Mutations in a nanobody designed against NTF2-related export protein

The starting design was a nanobody of 123 residues, modelled with all three CDR loops resting against its target, NTF2-related export protein.

Target sequence: MNSDIKAKVESCARTADTFTRLYYASVDNRRHQIGRLYLDNATLSWNGNGATGRQMIESYFLELPTSNHQLNTLDAQPILDPAVANQLTYLIMAGGTVKFAHQPIRNFQQTFIVTAENDKWKVASDCYRLQEV

Starting nanobody: EVQLVESGGGLVQPGGSLRLSCAASGFDFDNYSMSWVRQAPGKGLEWVATINMFGSSTDYVDSVKGRFTISRDNAKKSLYLQMNSLRAEDTAVYYCAAEDPFDLDDSDSSRYRGQGTLVTVSS

Predicted starting complex, target first:
């Protein structure tokens, strides 16, 4: 494997692991801060419901019941693009189970596009899906 | 285990030069903005310089502009500070620091700092 590409893949995997641990801890336990992980113009599709922009996304999450996520699978790839030199952007695919208050445990799948904005990792695009267990 | 290990400090005469190195391991160095901070005897910590994760943008405290150069080598997981035209007021312990890559209050996410290397500028 090309050493530069190998380093990018390894960095992606470590960043995705750290990001998703922080993300689900935030949505479950520090939800008032979740909007700070999104770009100003980020988009969310939450089980078919759309929200655009950081403020609307934060408001959407704050209306959801309390949750407890358990992450079971995590895949991540850097987006390698010669037209986006010096821009780190990762595709992150997470899956597991979630328990919302007063609801049965369900499977979830969540796909993120994250990018570095001023050296802080932010979500640009977020697609969350609930599936029956 | 996260480690940041500074080296290259020592005793140098005013007007001299030193190059500090910081070897990083145990974390995803390439995805961190990195800084040098220093602590003069009896003083608090002072930010010296920062370099973004790509090495394409740098910033310096005014007192070192034109004299110090921050750089990084992501393949070697190393951070550097080239210090030229050293002055007595540059005497300090210099620390390598990795800045938190996530924008959350009271995050347990990673902010790391090494043990430091002493730079003494005196005749």
């Amino acid at each position: 494997m090309n050493s530069d590409i190998k380093a990018k893949v390894e960095s992606c995997a470590r960043t995705a692991d750290t990001f998703t641990r922080l993300y689900y801890a935030s949505v479950d336990n520090r939800r008032h801060q979740i909007g700070r992980l999104y770009l100003d113009n980020a988009t969310l599709s939450w089980n078919g419901n759309g929200a655009t922009g950081r403020q609307m996304i934060e408001s959407y999450f704050l209306e959801l019941p309390t949750s407890n996520h358990q992450l079971n699978t995590l895949d991540a790839q850097p987006i390698l693009d010669p037209a986006v030199a010096n821009q780190l952007t990762y595709l992150i695919m997470a899956g597991g189970t979630v328990k919302f208050a007063h609801q049965p445990i369900r499977n979830f799948q969540q796909t993120f596009i994250v990018t570095a904005e001023n050296d802080k990792w932010k979500v640009a695009s977020d697609c969350y899906r609930l599936q029956e267990v | 285990e996260v480690q940041l290990v500074e080296s290259g400090g020592g005793l140098v005469q005013p007007g001299g030069s030193l190059r500090l190195s910081c070897a990083a391991s145990g974390f995803d160095f390439d995805n961190y903005s990195m800084s040098w901070v220093r602590q003069a005897p009896g003083k608090g910590l002072e930010w010296v310089a920062t370099i973004n994760m790509f090495g394409s943008s740098t910033d310096y405290v005014d007192s070192v502009k034109g004299r110090f150069t921050i750089s990084r080598d992501n393949a070697k997981k190393s951070l550097y500070l080239q210090m030229n035209s050293l002055r007595a007021e540059d005497t300090a312990v210099y620390y390598c620091a990795a800045e938190d890559p996530f924008d959350l209050d009271d995050s347990d996410s990673s902010r790391y700092r090494g043990q430091g290397t002493l730079v003494t500028v005196s005749s």

Both the structures and the binding outcomes drawn from them were computed, not measured. Numbering runs sequentially along each chain, without an antibody scheme.

In CDR1, Asp28, Asp30 and Asn31 hydrogen-bonded to the target helix bearing Ser11 and Thr15. In CDR2, Met53 and Phe54 lay by the target's Asp119 and Leu88, respectively. In CDR3, Pro101 paired with the backbone of target Trp121, while Phe102 and Leu104 covered a largely nonpolar patch around target Leu22. Each mutant was made from the best nanobody so far, called the parent.

Compared with the starting design, the mutant carrying tyrosine in place of Ser33 and serine in place of Phe54 showed a predicted loss of affinity. Ser33 had touched target Asp119, and Phe54 the target loop from Asn86 to Leu88. The mutant could not be placed reliably, leaving the cause open.

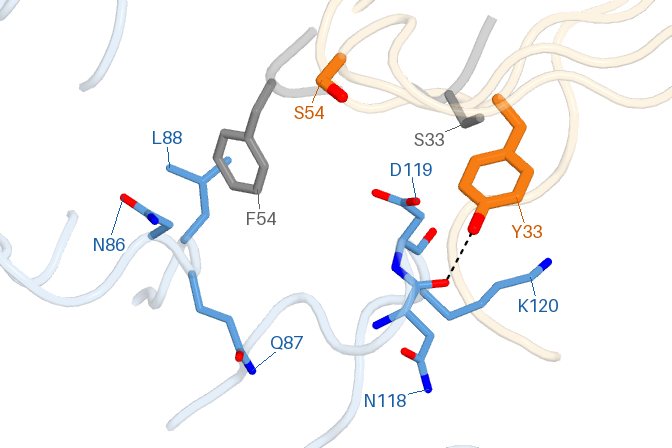
Tyrosine in place of Ser33 and serine in place of Phe54 near target Asp119 and Leu88, with old side chains gray, new ones orange and target residues blue. Here and below, any dashes link polar atoms that lie close in one sampled model; the description keeps to bonds found in a majority of the models.

According to the model, glutamine in place of Phe54 likely enhanced binding, and this mutant became the parent. Glutamine touched only Leu88 of the target loop, while the binder's Met53 gained packing against target Trp121. A large ring perhaps suited this partly polar loop poorly.

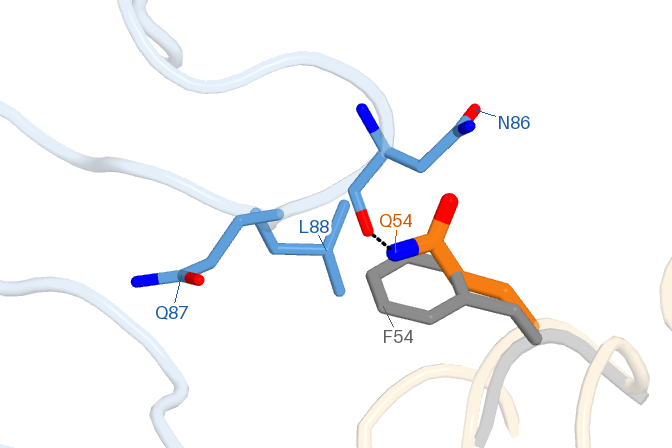
Glutamine in place of Phe54, beside target Asn86, Gln87 and Leu88.

The mutant with histidine in place of Gln54 and tryptophan in place of Phe102 was predicted to bind less tightly than the parent. Histidine still met target Leu88. Tryptophan kept phenylalanine's contacts with target Thr18, Phe19, Leu22 and Trp121 and added Thr15. It may have crowded the site, but neither mutation was tested alone.

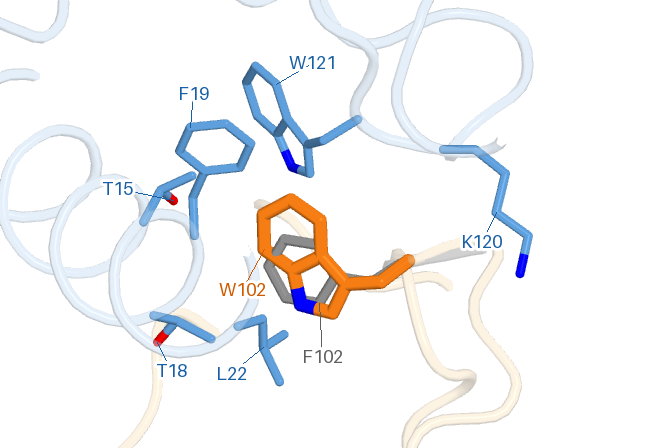
Tryptophan in place of Phe102, among target Thr15, Phe19, Leu22 and Trp121.

Tyrosine in place of Phe27 was expected to leave binding as it was, so the parent stayed. Phenylalanine had made no lasting target contact, and tyrosine only grazed target Arg14, apparently giving the added hydroxyl little to do.

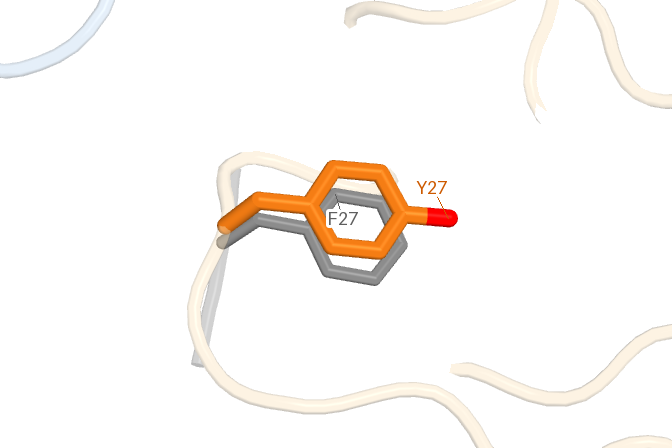
Tyrosine in place of Phe27, with no target residue near enough to draw.

Relative to the parent, the mutant with isoleucine in place of Asp30 and threonine in place of Pro101 probably bound worse in the model. Isoleucine packed against target Ser11, which aspartate had only brushed, and threonine kept the backbone hydrogen bond to target Trp121. These contacts did not explain the loss, though removing proline may have loosened CDR3.

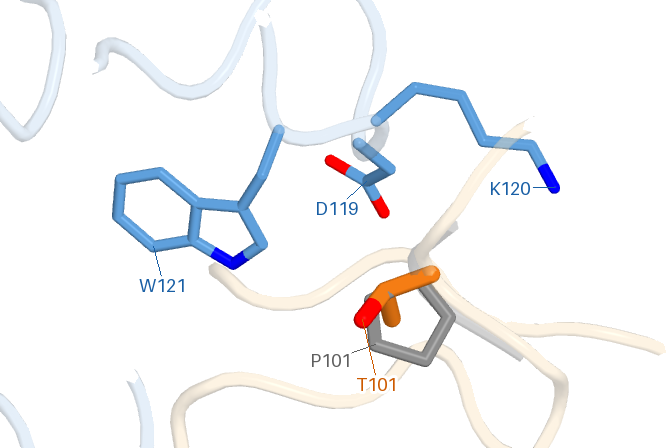
Threonine in place of Pro101, beside target Asp119, Lys120 and Trp121.

The binder carrying isoleucine in place of Gln54 and tyrosine in place of Phe102 showed a computed gain in affinity over the parent, and both mutations were kept. Isoleucine reached target Asn86 as well as Leu88, and tyrosine retained phenylalanine's neighbours. The binder's Met53 also met target Leu88, although its Asp106 lost a salt bridge to target Arg30. Better nonpolar packing around that leucine was one possible reason.

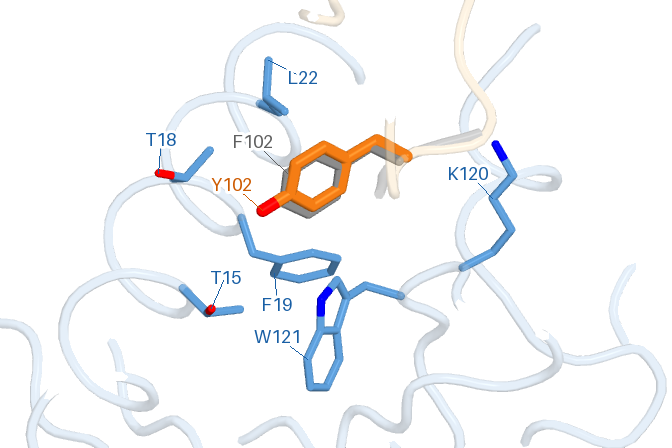
Tyrosine in place of Phe102, among target Thr18, Phe19, Leu22 and Trp121.

From what the model said, asparagine in place of Ser33 with phenylalanine in place of Tyr102 likely diminished binding greatly. No dependable arrangement emerged to show what became of their contacts with target Asp119 and the nonpolar patch. Since phenylalanine had served in earlier parents, suspicion fell on the larger side chain at position 33.

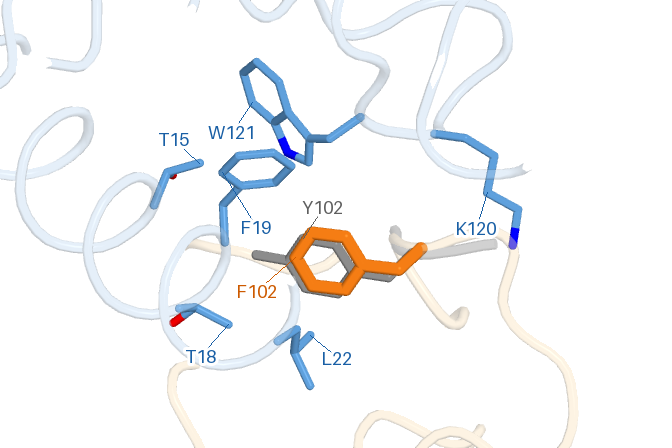
Phenylalanine in place of Tyr102, among target Thr18, Phe19, Leu22 and Trp121.

By prediction, the mutant with glycine in place of Asn31 and asparagine in place of Asp100 may well have bound more tightly, and it became the parent. Glycine gave up hydrogen bonds to target Ser11, Thr15 and Tyr90 but bonded through its backbone to Trp121. Position 100 kept its backbone bond to target Lys120. The binder's Asp28 and Asp30 gained packing against the helix, suggesting that CDR1 had settled closer.

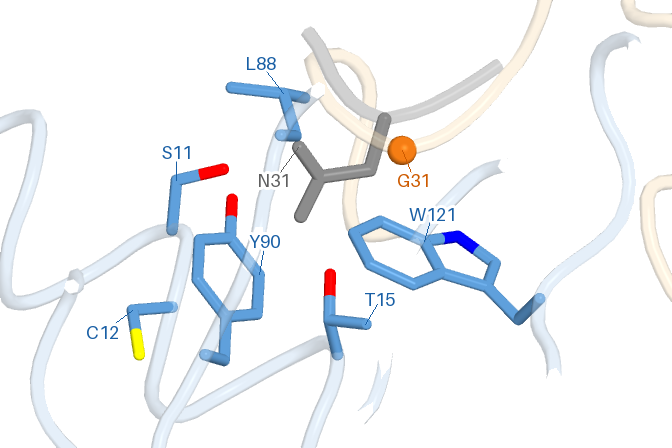
Glycine in place of Asn31, near target Ser11, Thr15, Tyr90 and Trp121.

Asparagine in place of Gly31 with alanine in place of Pro101 was expected to weaken binding severely. Asparagine recovered its hydrogen bonds, while alanine kept the backbone bond to target Trp121 but lost proline's packing there. The binder's Leu104 also left target Leu22. The added hydrogen bonds apparently could not compensate.

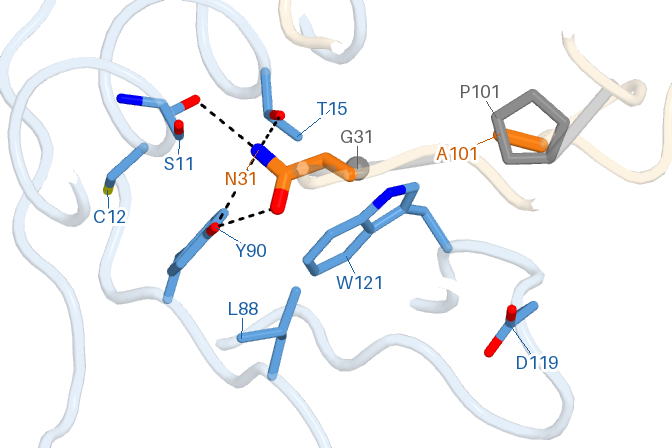
Asparagine in place of Gly31 and alanine in place of Pro101, near target Thr15, Tyr90 and Trp121.

Against the parent, the mutant with alanine in place of Pro101 and glycine in place of Leu104 was predicted to bind far worse. Alanine again lost proline's packing. Leucine had rested on target Leu22, Gln33 and Leu37, whereas glycine merely skimmed Arg30 and Arg36. The binder's Asp105 lost its bonds to target Gln33 and Arg36, as though the loop had lost an anchor.

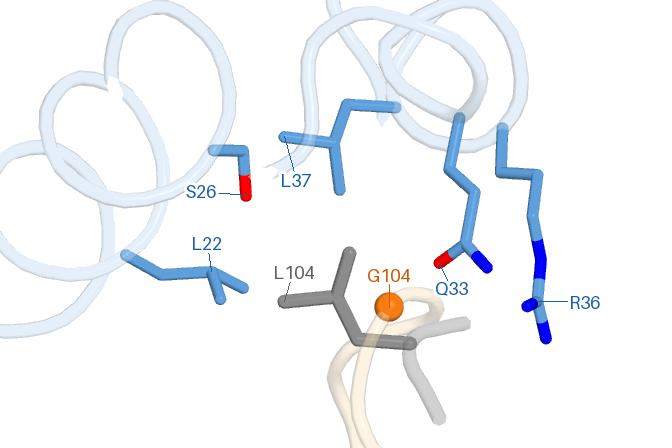
Glycine in place of Leu104, near target Leu22, Gln33, Arg36 and Leu37.

In comparison to the parent, the binder carrying aspartate in place of Gly26 and methionine in place of Gly31 showed a large loss of modelled affinity. Position 26 lost a faint contact with target Arg14. Methionine lay against target Thr15 and Thr18 without glycine's bond to Trp121. The binder's Asp28 traded target Thr15 for a salt bridge to Arg14, perhaps displaced by the added bulk.

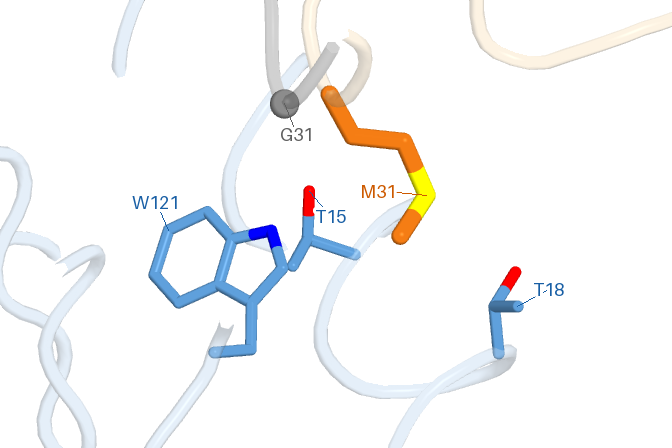
Methionine in place of Gly31, beside target Thr15, Thr18 and Trp121.

The model indicated that aspartate in place of Phe27 with methionine in place of Ser109 likely diminished binding. Position 27 lost its glancing contact with target Arg14. Methionine settled on target Leu22, which serine had hardly reached, but the binder's Leu104 lost that contact. The two side chains may have competed, or Phe27 may have supported CDR1 from within.

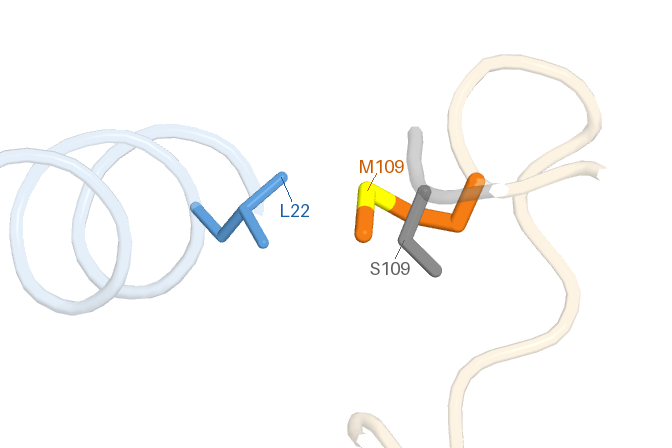
Methionine in place of Ser109, beside target Leu22.

The mutant with leucine in place of Met53 and aspartate in place of Asn100 was computed to bind less tightly than the parent. Leucine kept target Leu88, Asp119 and Trp121 but missed Ala116, possibly for lack of methionine's reach. Aspartate preserved the backbone bond to target Lys120, though its charge could also have mattered.

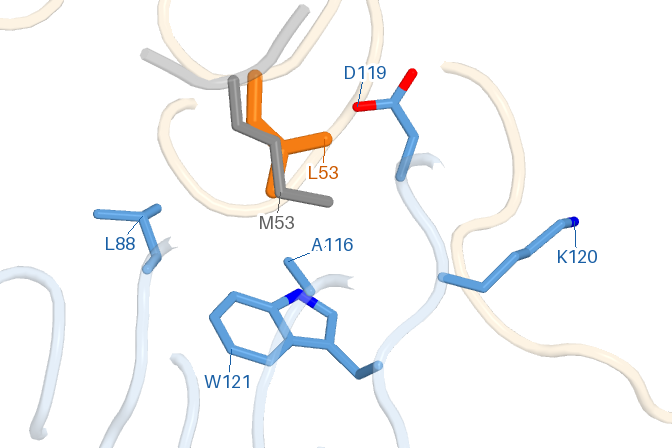
Leucine in place of Met53, near target Leu88, Ala116, Asp119 and Trp121.

Asparagine in place of Gly31, on its own, was expected to weaken binding. It regained hydrogen bonds to target Ser11, Thr15 and Tyr90 but lost the backbone bond to Trp121, and the binder's Asp28 stopped packing against target Thr15. This isolated a preference for glycine, plausibly because space was tight. The steeper loss when alanine had also replaced Pro101 implied that proline contributed too.

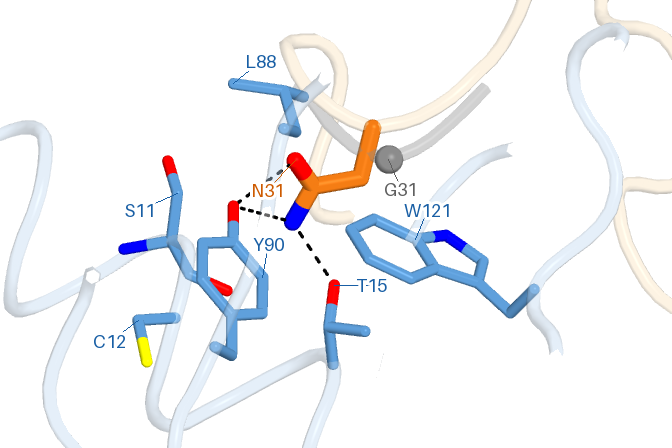
Asparagine in place of Gly31, near target Ser11, Thr15, Tyr90 and Trp121.

Relative to the parent, the mutant with proline in place of Tyr102 and threonine in place of Asp103 probably bound far worse, as modelled. Its position on the target was uncertain. The mutations removed both the ring covering the nonpolar patch and the charge paired with target Lys122, and either could have been costly.

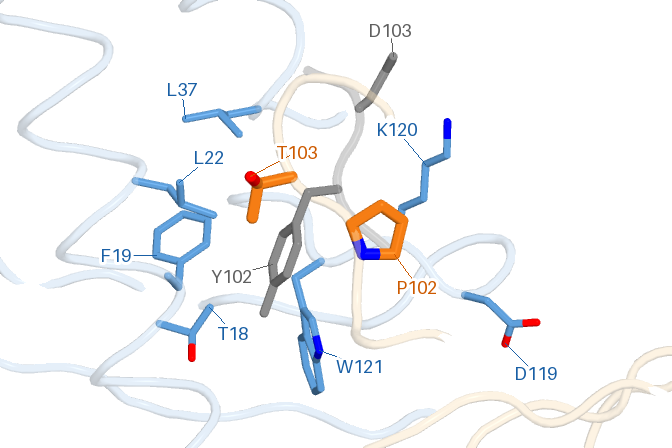
Proline in place of Tyr102 and threonine in place of Asp103, near target Phe19, Leu22, Lys120 and Trp121.

The binder carrying threonine in place of Asp28 and phenylalanine in place of Ile54 showed a large predicted drop in affinity from the parent. Threonine stayed against target Arg14 but lost aspartate's hydrogen bond and packing with Thr15. Phenylalanine added target Gln87 to isoleucine's contacts, yet this ring had been disfavoured before, so both mutations may have contributed.

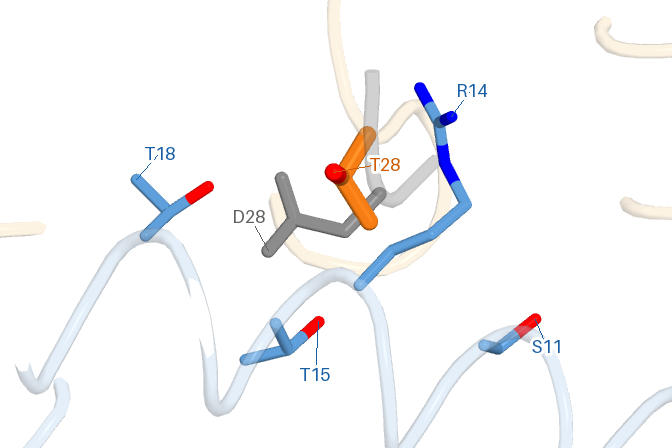
Threonine in place of Asp28, beside target Ser11, Arg14 and Thr15.

By the model's account, serine in place of Asp28 with arginine in place of Tyr102 likely diminished binding sharply. No trustworthy complex was obtained. Serine may have been too short to hold target Thr15 as aspartate had, and charged arginine was presumably a poor match for the patch that tyrosine had covered.

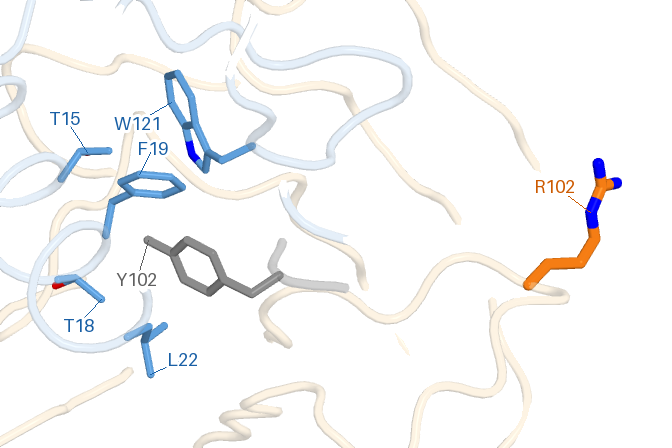
Arginine in place of Tyr102, laid onto the parent's pose near target Phe19, Leu22 and Trp121.

The mutant with serine in place of Asp30 and threonine in place of Ile54 was predicted to bind more tightly than the parent, and both mutations were kept. Serine left target Ser11 and lightly touched Leu88 and Tyr90, while threonine left target Leu88 and only grazed Asn86. The binder's Asp28 and Met53 lost some packing but gained hydrogen bonds to target Tyr90 and Asp119, respectively. Smaller side chains may have let both loops reseat.

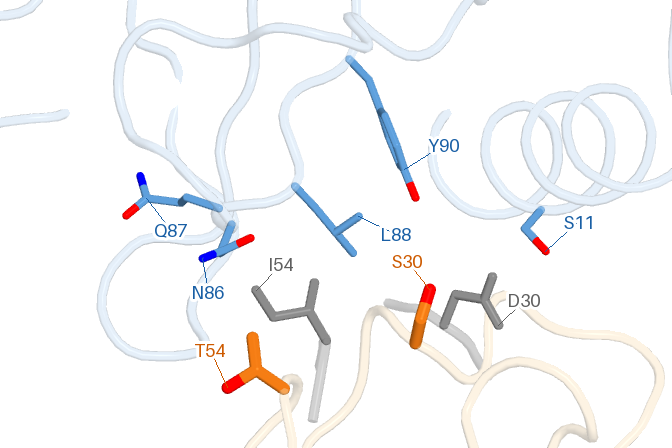
Serine in place of Asp30 and threonine in place of Ile54, near target Ser11, Asn86, Leu88 and Tyr90.

This mutant was the best overall, with a confidently modelled interface and far better predicted binding than the start. It carried Ser30, Gly31, Thr54, Asn100 and Tyr102 as its mutations.

Final nanobody: EVQLVESGGGLVQPGGSLRLSCAASGFDFSGYSMSWVRQAPGKGLEWVATINMTGSSTDYVDSVKGRFTISRDNAKKSLYLQMNSLRAEDTAVYYCAAENPYDLDDSDSSRYRGQGTLVTVSS

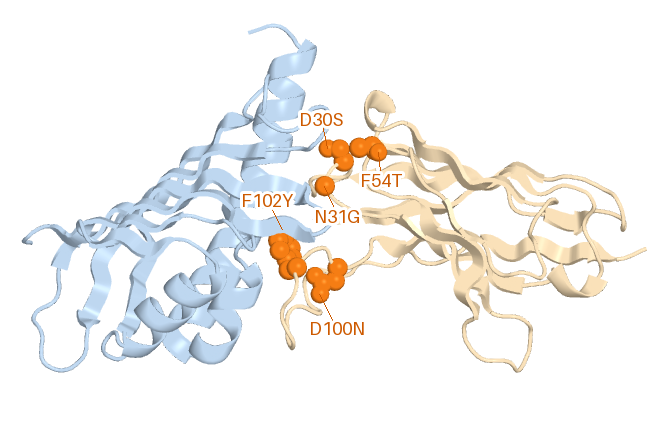
The final complex, with the target pale blue, the binder pale orange and side chains that differ from the start as orange spheres.

The predictions favoured a binder anchored through CDR3. Proline at 101 lay against target Trp121, an aromatic ring at 102 covered the patch around target Phe19 and Leu22, and leucine at 104 extended that cover to target Leu37. Tyrosine and phenylalanine both served at 102, with neither isolated as superior. Nearby, the binder's Asn100 bonded through its backbone to target Lys120, and its aspartates at 103, 105 and 106 paired with target Lys122, Arg36 and Arg30.

In the other loops, the predictions favoured aspartate at 28, methionine at 53, small residues at 30 and 33, glycine at 31 and a modest, nonaromatic side chain at 54. Only the last two preferences had support from single mutations. Designs fared worse in the model when they added bulk at 31 or 33, replaced Pro101 or Leu104, or put tryptophan, proline or arginine at 102, even where they gained contacts in doing so.